Interviewer: What chemical problem does this site pose for a binder?

Designer: The target is a bacterial PilT domain protein, and the site is a mostly helical surface where leucines and small alanines lie among histidines, glutamates and other polar residues. A binder has to cover the nonpolar patches while leaving the polar groups with either water or a partner. Here the structures and the effects on binding are all computed, and none is measured.

Interviewer: The target sequence is: MIAVDTNILVRYAVKDDRNQAALATDFLARNRCFVLKTVLIELAWVLSSSAGYNLPRENVHERLLHILGLPDIETEDAAHVAQALTWYAEGMDFADALHLAGSVELAGLATFDRKFVATAEKLDAVPSVLLVR

The starting design, a 65-residue minibinder, is: DKDKRFEMKGFVKLTEKIAKNKNLSKSERELYYKTLLKLYEKYKPYLTEEQKKRVEELLEELKNQ

Computed backbone of the complex, before any changes:
């Protein structure tokens, strides 16, 4: 089983470099590949950011789900990833969603980010997201 | 040429990995059951009848662990 870097998944998902997209597609088809949570965070950022590919949230969500549905793809902490994808689709930032999903057995997640707190409250997300004052 | 087929396979695969995880705590099972049920209702129009049946079986298995 081989871990894949964010760049492999970007070429597969976006196909903006025809040669590297073909190489990435072939590699993912021929190998058992592992996707780290940190790679998923970076991928979501690269796809969604105006400095990157500026894709709408809906398209980013679909691309992440597509990659995870490939036959020989495994992901780190699949339950955390599934929970994060749900919150992301509902408006939460993906990195925030994955951090919160990883906090499932904890009393809460502390942050200075008012938007994160407000989003978590709106979605009734668990555990509690606590604003540090 | 929309690739919705892979997205739905991704959803089914994630549902299966969660339902088959024997190391989930009670609180994790409850949370993930609600999460997957919400996703199922969202994705139901795009799933095949076989996929719907599979997801419903997995959700029941998760609920009863």
């Amino acid at each position: 089983m081989i871990a894949v870097d964010t760049n492999i998944l970007v070429r597969y998902a976006v196909k903006d470099d025809r040669n590297q997209a073909a190489l990435a597609t072939d590699f993912l088809a021929r190998n058992r590949c592992f996707v780290l949570k940190t790679v998923l965070i970076e991928l979501a950022w690269v796809l969604s950011s105006s400095a990157g590919y500026n894709l709408p949230r809906e398209n980013v969500h679909e691309r992440l789900l597509h990659i995870l549905g490939l036959p020989d793809i495994e992901t780190e902490d699949a339950a955390h990833v599934a929970q994060a994808l749900t919150w992301y689709a509902e408006g939460m930032d993906f990195a925030d969603a994955l951090h919160l999903a990883g906090s499932v057995e904890l009393a809460g997640l502390a942050t200075f980010d008012r938007k994160f707190v407000a989003t978590a409250e709106k979605l009734d997300a668990v555990p509690s997201v606590l604003l540090v004052r | 040429d929309k690739d919705k087929r892979f997205e739905m396979k991704g959803f089914v695969k994630l549902t299966e990995k969660i339902a088959k995880n024997k190391n989930l705590s009670k609180s994790e099972r409850e949370l993930y059951y609600k999460t997957l049920l919400k996703l199922y209702e969202k994705y139901k129009p795009y799933l095949t009848e076989e996929q719907k049946k599979r997801v419903e079986e997995l959700l029941e298995e998760l609920k009863n662990q």

Each mutant is compared with the reference, meaning the best design so far. What happens with L31->F and L39->A in the binder?

Designer: The mutant underperforms in silico. Both leucines are in helix 2, where L31 rests against target Q83 and V126, and L39 against target T86. The mutant cannot be placed reliably, so its contacts are unknown. Phenylalanine may crowd one spot, or alanine may leave a gap at the other.

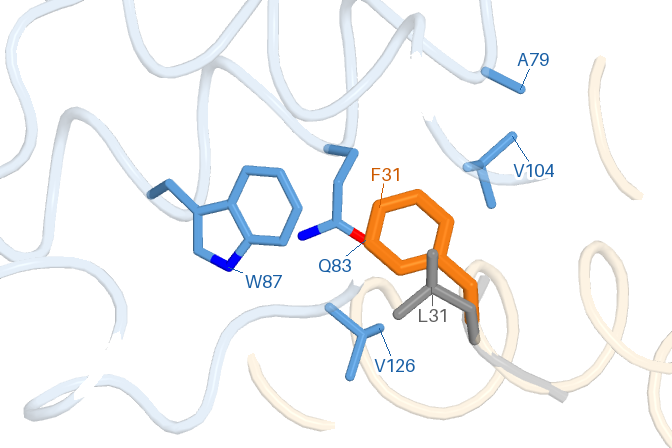
Binder L31->F laid onto the reference pose, with the old side chain gray, the new one orange, and target residues including Q83, W87 and V126 blue. Dashes in these pictures mark polar contacts in a single prediction; the text follows the consensus of the predictions, so the two can differ.

Interviewer: How about G10->N with L14->A?

Designer: That pair underperforms by a wide margin in silico. In helix 1, G10 just grazes target L65, L68 and G69, while L14 covers target A82. No dependable pose emerges, but asparagine plausibly adds polar bulk where there is little room, and alanine gives up most of a hydrophobic side chain.

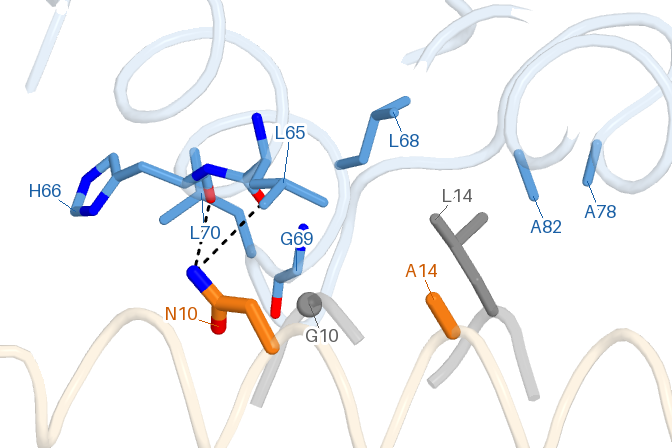
Binder G10->N and L14->A near target L65, L68, G69 and A82.

Interviewer: And E28->N together with K38->R?

Designer: In silico, it underperforms the reference. E28, in helix 2, lies against target V104 and E105, close to the latter's negative charge, and binder K38 forms a salt bridge with target E90. On paper the substitutions remove a repulsion and preserve a positive charge. The old contacts therefore don't explain the loss, and the new ones are uncertain.

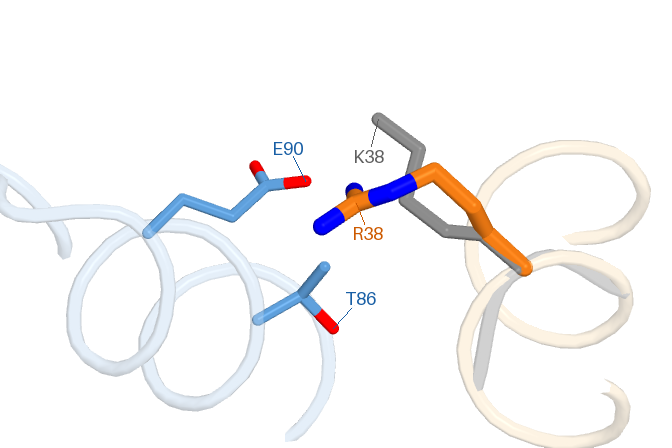
Binder K38->R laid onto the reference pose beside target T86 and E90.

Interviewer: What does K38->E do alone?

Designer: It underperforms in silico. A negative charge replaces the lysine that pairs with target E90. The mutant's placement is unresolved, but the likely cause is an attraction turned into a repulsion.

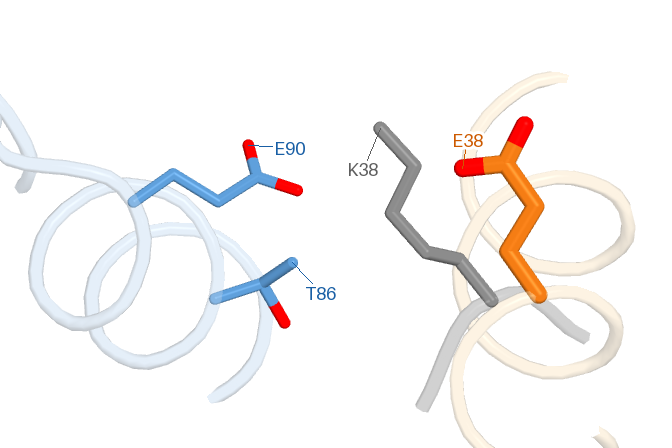
Binder K38->E beside target T86 and E90.

Interviewer: How do G10->R and L14->W fare?

Designer: They underperform heavily in silico, with no trustworthy pose. Glycine lets helix 1 pass close to target L65, L68 and G69, and a long, charged arginine could prevent that. Tryptophan may also be too large for the place leucine occupies over target A82.

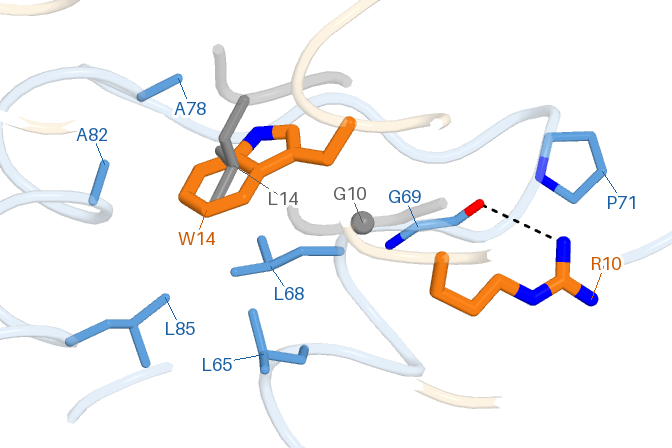
Binder G10->R and L14->W with target L65, L68, G69, A82 and L85.

Interviewer: What about I18->W and E28->W?

Designer: This mutant greatly underperforms in silico. In the reference, I18 of helix 1 meets target A79, and binder E28 sits by target V104 and E105. The new contacts can't be read, but large, rigid rings may hold the helices off the surface. Extra hydrophobic area helps only where it fits.

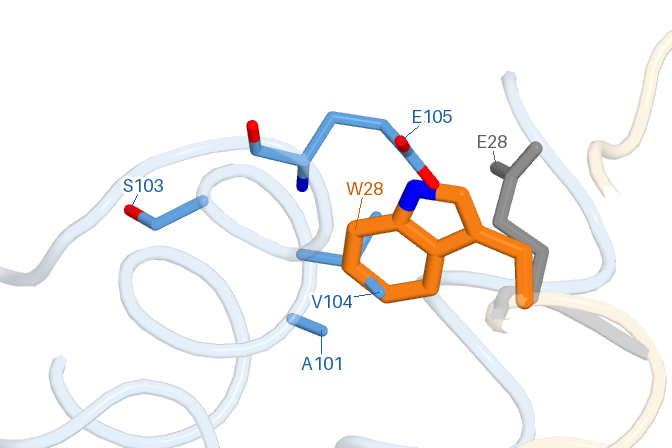
Binder E28->W laid onto the reference pose near target A101, V104 and E105.

Interviewer: What comes of L14->S with T35->A?

Designer: The combination underperforms in silico. Binder L14 covers target A82, while T35 in helix 2 hydrogen-bonds to target Q83 and nestles against it and T86. Serine offers little nonpolar surface and alanine has no hydroxyl, so either could be responsible. There is no reliable structure to consult.

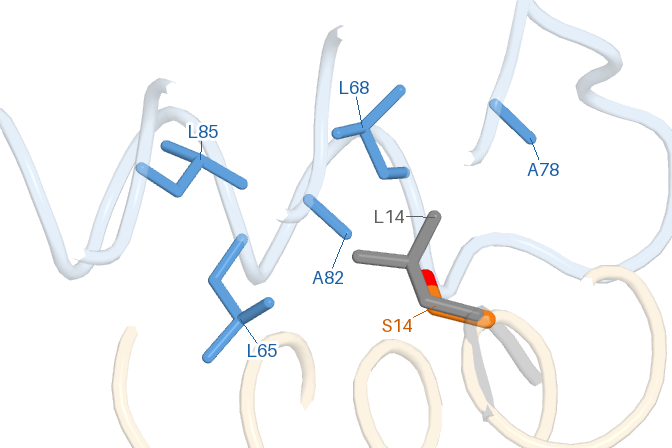
Binder L14->S laid onto the reference pose among target L65, L68, A82 and L85.

Interviewer: And D3->T with I18->P?

Designer: It underperforms in silico, and its position on the target is unclear. Binder D3 has no consistent partner in the reference, whereas I18 touches target A79. Proline lacks the backbone hydrogen that helical bonding uses and may distort helix 1, though its effect isn't separated from the threonine's.

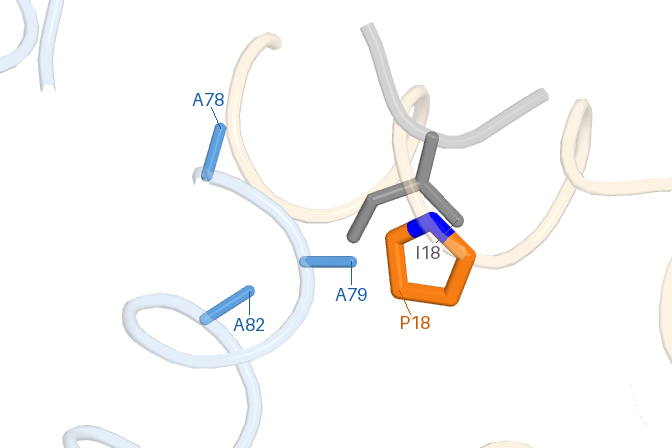
Binder I18->P near target A78, A79 and A82.

Interviewer: What is the result of G10->Q by itself?

Designer: This single substitution underperforms severely in silico. With no credible pose the reason is an inference, but glutamine probably can't fit where glycine skims target L65, L68 and G69. The asparagine and arginine mutants agree with that reading, and here no other substitution shares the blame.

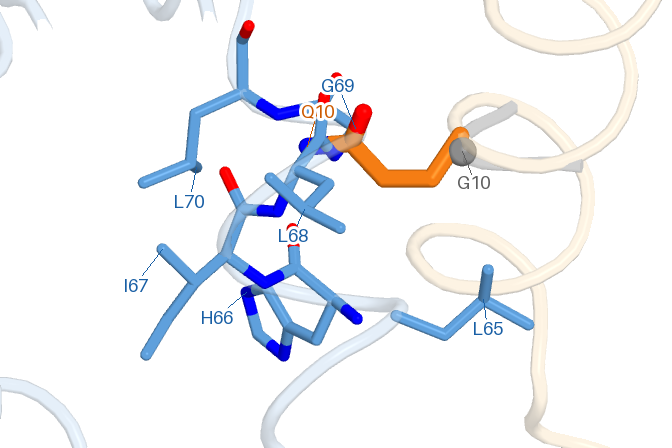
Binder G10->Q laid onto the reference pose against target L65, L68 and G69.

Interviewer: How does D3->Y with E28->Y compare?

Designer: It underperforms by a long way in silico. One tyrosine replaces an aspartate with no lasting contact, and the other replaces the glutamate beside target V104 and E105. Neither can be located with confidence. A large ring may fit poorly at binder position 28, but both mutants suggesting this carry a second substitution.

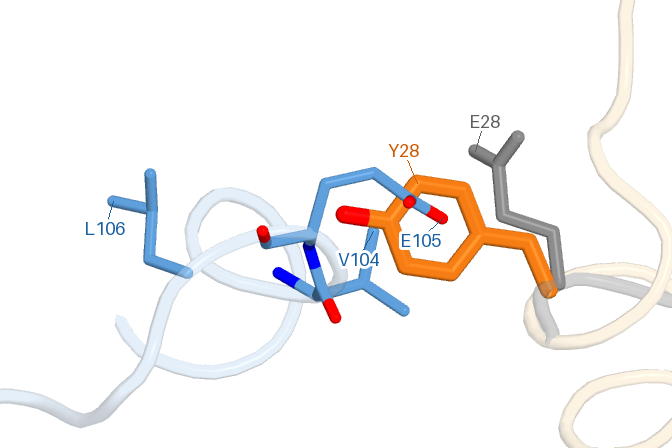
Binder E28->Y laid onto the reference pose near target V104, E105 and L106.

Interviewer: What about F6->T and K17->Q?

Designer: The mutant greatly outperforms the start in silico and becomes the reference, with both substitutions carried forward. In helix 1, F6 lies on target H66 and L70; threonine keeps those contacts and also reaches target G69. Binder Q17 stays against target A78 but lacks the lysine's salt bridge to target E74, and binder L14 gains target L68. A smaller residue at position 6 may let the helix settle closer, although the credit belongs to the pair.

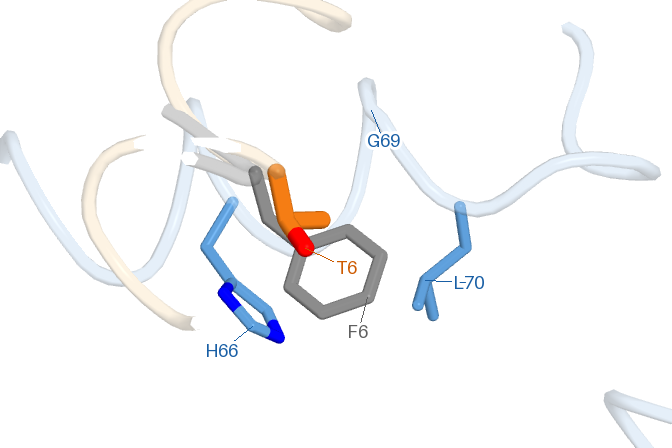
Binder F6->T with target H66, G69 and L70.

Interviewer: From that reference, what do K4->I and T6->F do?

Designer: They underperform sharply in silico. Binder K4 only brushes target E62, and isoleucine finds no steady partner. Phenylalanine retains target H66 but loses G69 and L70. Since binder Q17 is still present, this supports a role for T6, though the lost lysine may contribute.

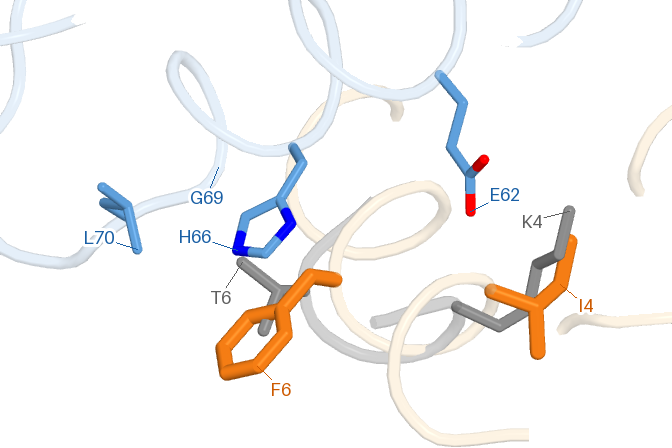
Binder K4->I and T6->F near target E62, H66, G69 and L70.

Interviewer: And T6->R with T35->I?

Designer: In silico it underperforms badly, and no clear pose is predicted. Arginine is much longer than the threonine fitted against target H66, G69 and L70. Isoleucine preserves the branched shape of binder T35, but its side chain cannot hydrogen-bond to target Q83. Either change could account for the result.

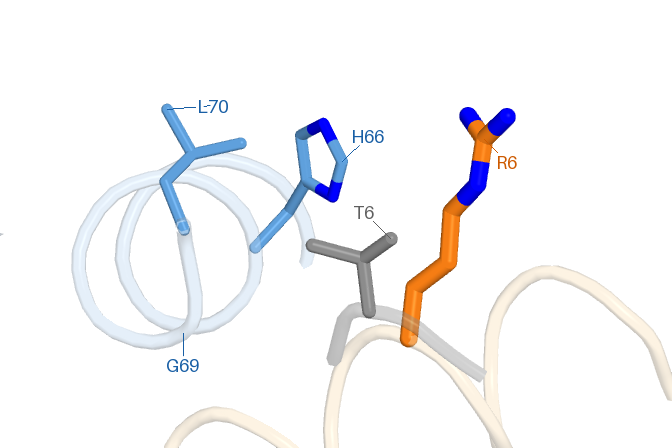
Binder T6->R beside target H66, G69 and L70.

Interviewer: What happens with F11->D and K13->M?

Designer: This helix 1 pair underperforms by a large margin in silico. Binder K13 hydrogen-bonds to the backbone of target L68, L70 and I73, which methionine's side chain cannot do. Binder F11 lightly touches target L65, so aspartate would bring a charge near a nonpolar patch. Both explanations are tentative because the mutant's placement is uncertain.

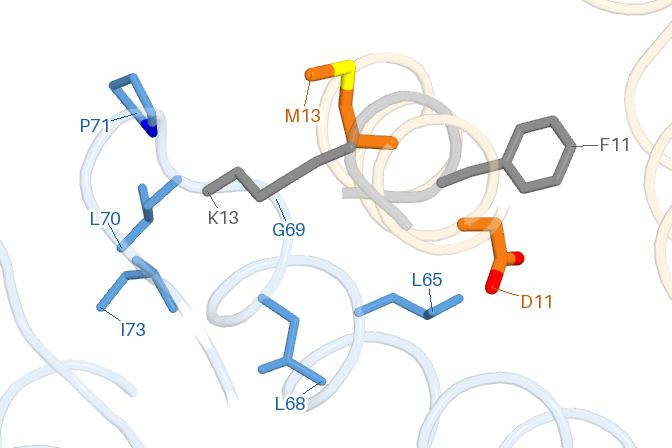
Binder F11->D and K13->M with target L65, L68, L70 and I73.

Interviewer: How does T6->R fare alongside L14->T?

Designer: The mutant strongly underperforms in silico. Binder R6 keeps target H66 and L70 but trades G69 for P71. Binder L14 spans target L68, A78 and A82, whereas threonine reaches only A82. The pose also shifts: binder E7 leaves target L65, binder K13 loses its bond to target I73, binder I18 slides from target A79 to A82 and Q83, and binder Y32 meets target T86. The new contacts apparently don't compensate for unseating helix 1.

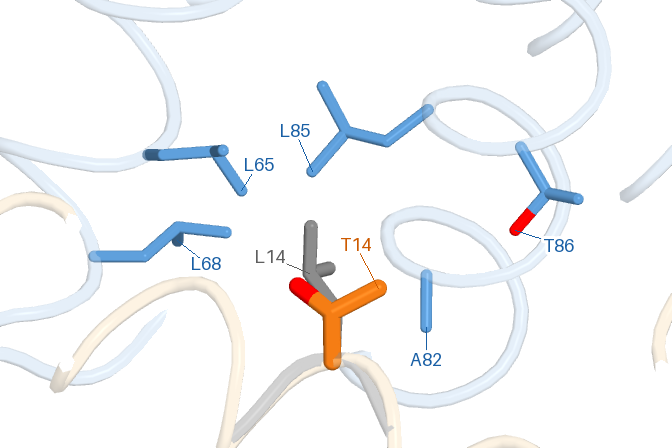
Binder L14->T near target L68, A82 and L85, with the old binder laid onto the new pose.

Interviewer: What about Y32->I and T35->Q?

Designer: They underperform markedly in silico. In helix 2, isoleucine touches target A79 just as tyrosine does. Glutamine preserves the hydrogen bond to target Q83 but loses contact with target T86. Elsewhere, binder K38 picks up target T86 and binder Y43 picks up target H61. These modest changes don't explain so large a drop.

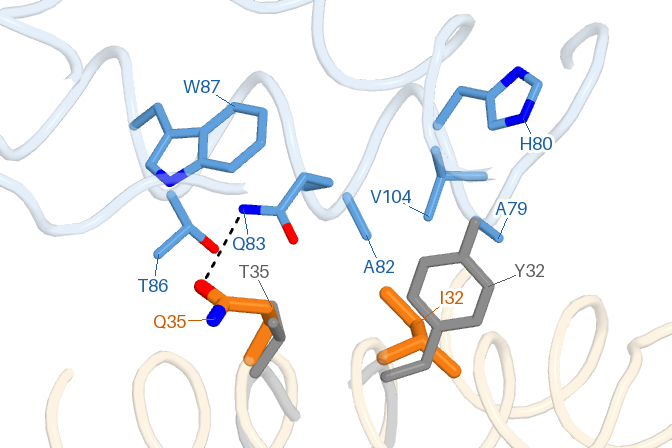
Binder Y32->I and T35->Q among target A79, Q83, T86 and W87.

Interviewer: And T6->H with Y32->F?

Designer: That mutant underperforms steeply in silico. Histidine holds target H66 but not G69 or L70, and binder K13 loses its bond to target L68 while coming against G69. Binder F32 keeps target A79 and adds H80 and Q83. Binder E28 also gains a hydrogen bond to target H80, and binder L31 reaches target V104. The losses along helix 1 may outweigh these gains, though the missing tyrosine hydroxyl could matter too.

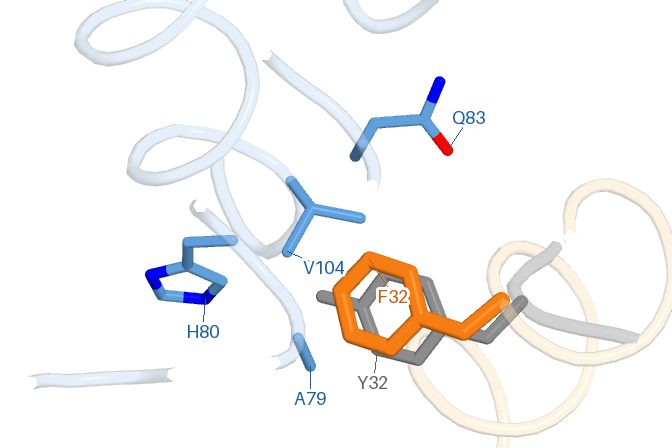
Binder Y32->F with target A79, H80, Q83 and V104.

Interviewer: What does Y43->K do alone?

Designer: It outperforms the reference in silico and is carried forward. The tyrosine, in helix 2, leans on target L65, which lysine hardly reaches. Binder S25 also loses its hydrogen bond to target E105, and binder E28 loosens from target V104. The contacts don't explain the gain. A positive charge may suit a site bearing several glutamates, but no new salt bridge appears.

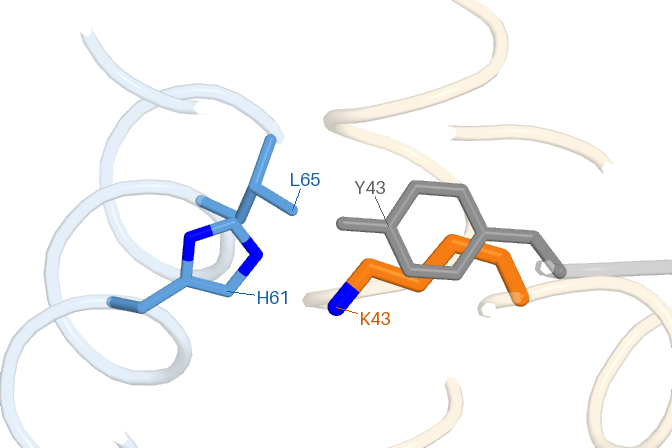
Binder Y43->K beside target H61 and L65.

Interviewer: How do E28->V and L31->G fare?

Designer: Together they outperform in silico, and both enter the reference. E28 has only a glancing contact with target V104, whereas valine sits against V104 and V126. Binder position 31 has no steady contact as either leucine or glycine. Binder Y32 gains target V126, and binder T35 exchanges its packing against target T86 for a hydrogen bond while reaching target W87. Valine plausibly suits the nonpolar patch and glycine may make room, but their effects aren't separated.

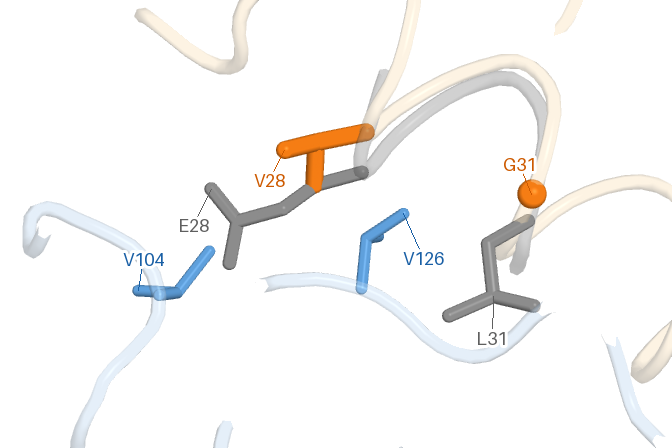
Binder E28->V and L31->G near target V104 and V126, with the old binder laid onto the new pose.

Interviewer: Which design is best overall?

Designer: The one carrying F6->T, K17->Q, E28->V, L31->G and Y43->K. It far outperforms the start in silico, and its interface is predicted with confidence. Its sequence is: DKDKRTEMKGFVKLTEQIAKNKNLSKSVREGYYKTLLKLYEKKKPYLTEEQKKRVEELLEELKNQ

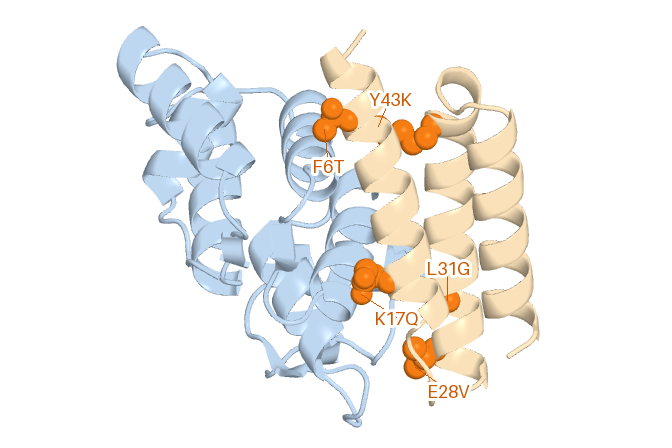
The whole final complex, with the target pale blue, the binder pale orange and the side chains that differ from the start as orange spheres.

Interviewer: So what does this target want from a binder?

Designer: Along helix 1, the predictions favor a close fit, with glycine at binder position 10 and a compact threonine at 6 against target H66, G69 and L70. They favor lysine at 13 to donate hydrogen bonds to the target backbone, and medium-sized aliphatic residues at 14 and 18 around target A82. Glutamine serves at 17, over target A78.

Along helix 2, they favor valine at binder position 28 against target V104 and V126, accompanied by glycine at 31. Tyrosine at 32 covers target Q83, W87 and V126, threonine at 35 hydrogen-bonds to target Q83 and T86, and leucine at 39 meets target H61 and T86. Lysine is preferred to tyrosine at 43. Positive charge also appears to suit target E90, which pairs with binder K38 at the start and binder K42 in the best design.

The predictions argue most directly against adding a side chain like glutamine at binder position 10 or an acid at 38. On the weaker evidence of paired substitutions, they also disfavor bulky residues at 6, large rings at 14, 18 or 28, a shortened side chain at 14, proline within helix 1, and replacing binder K13 or T35.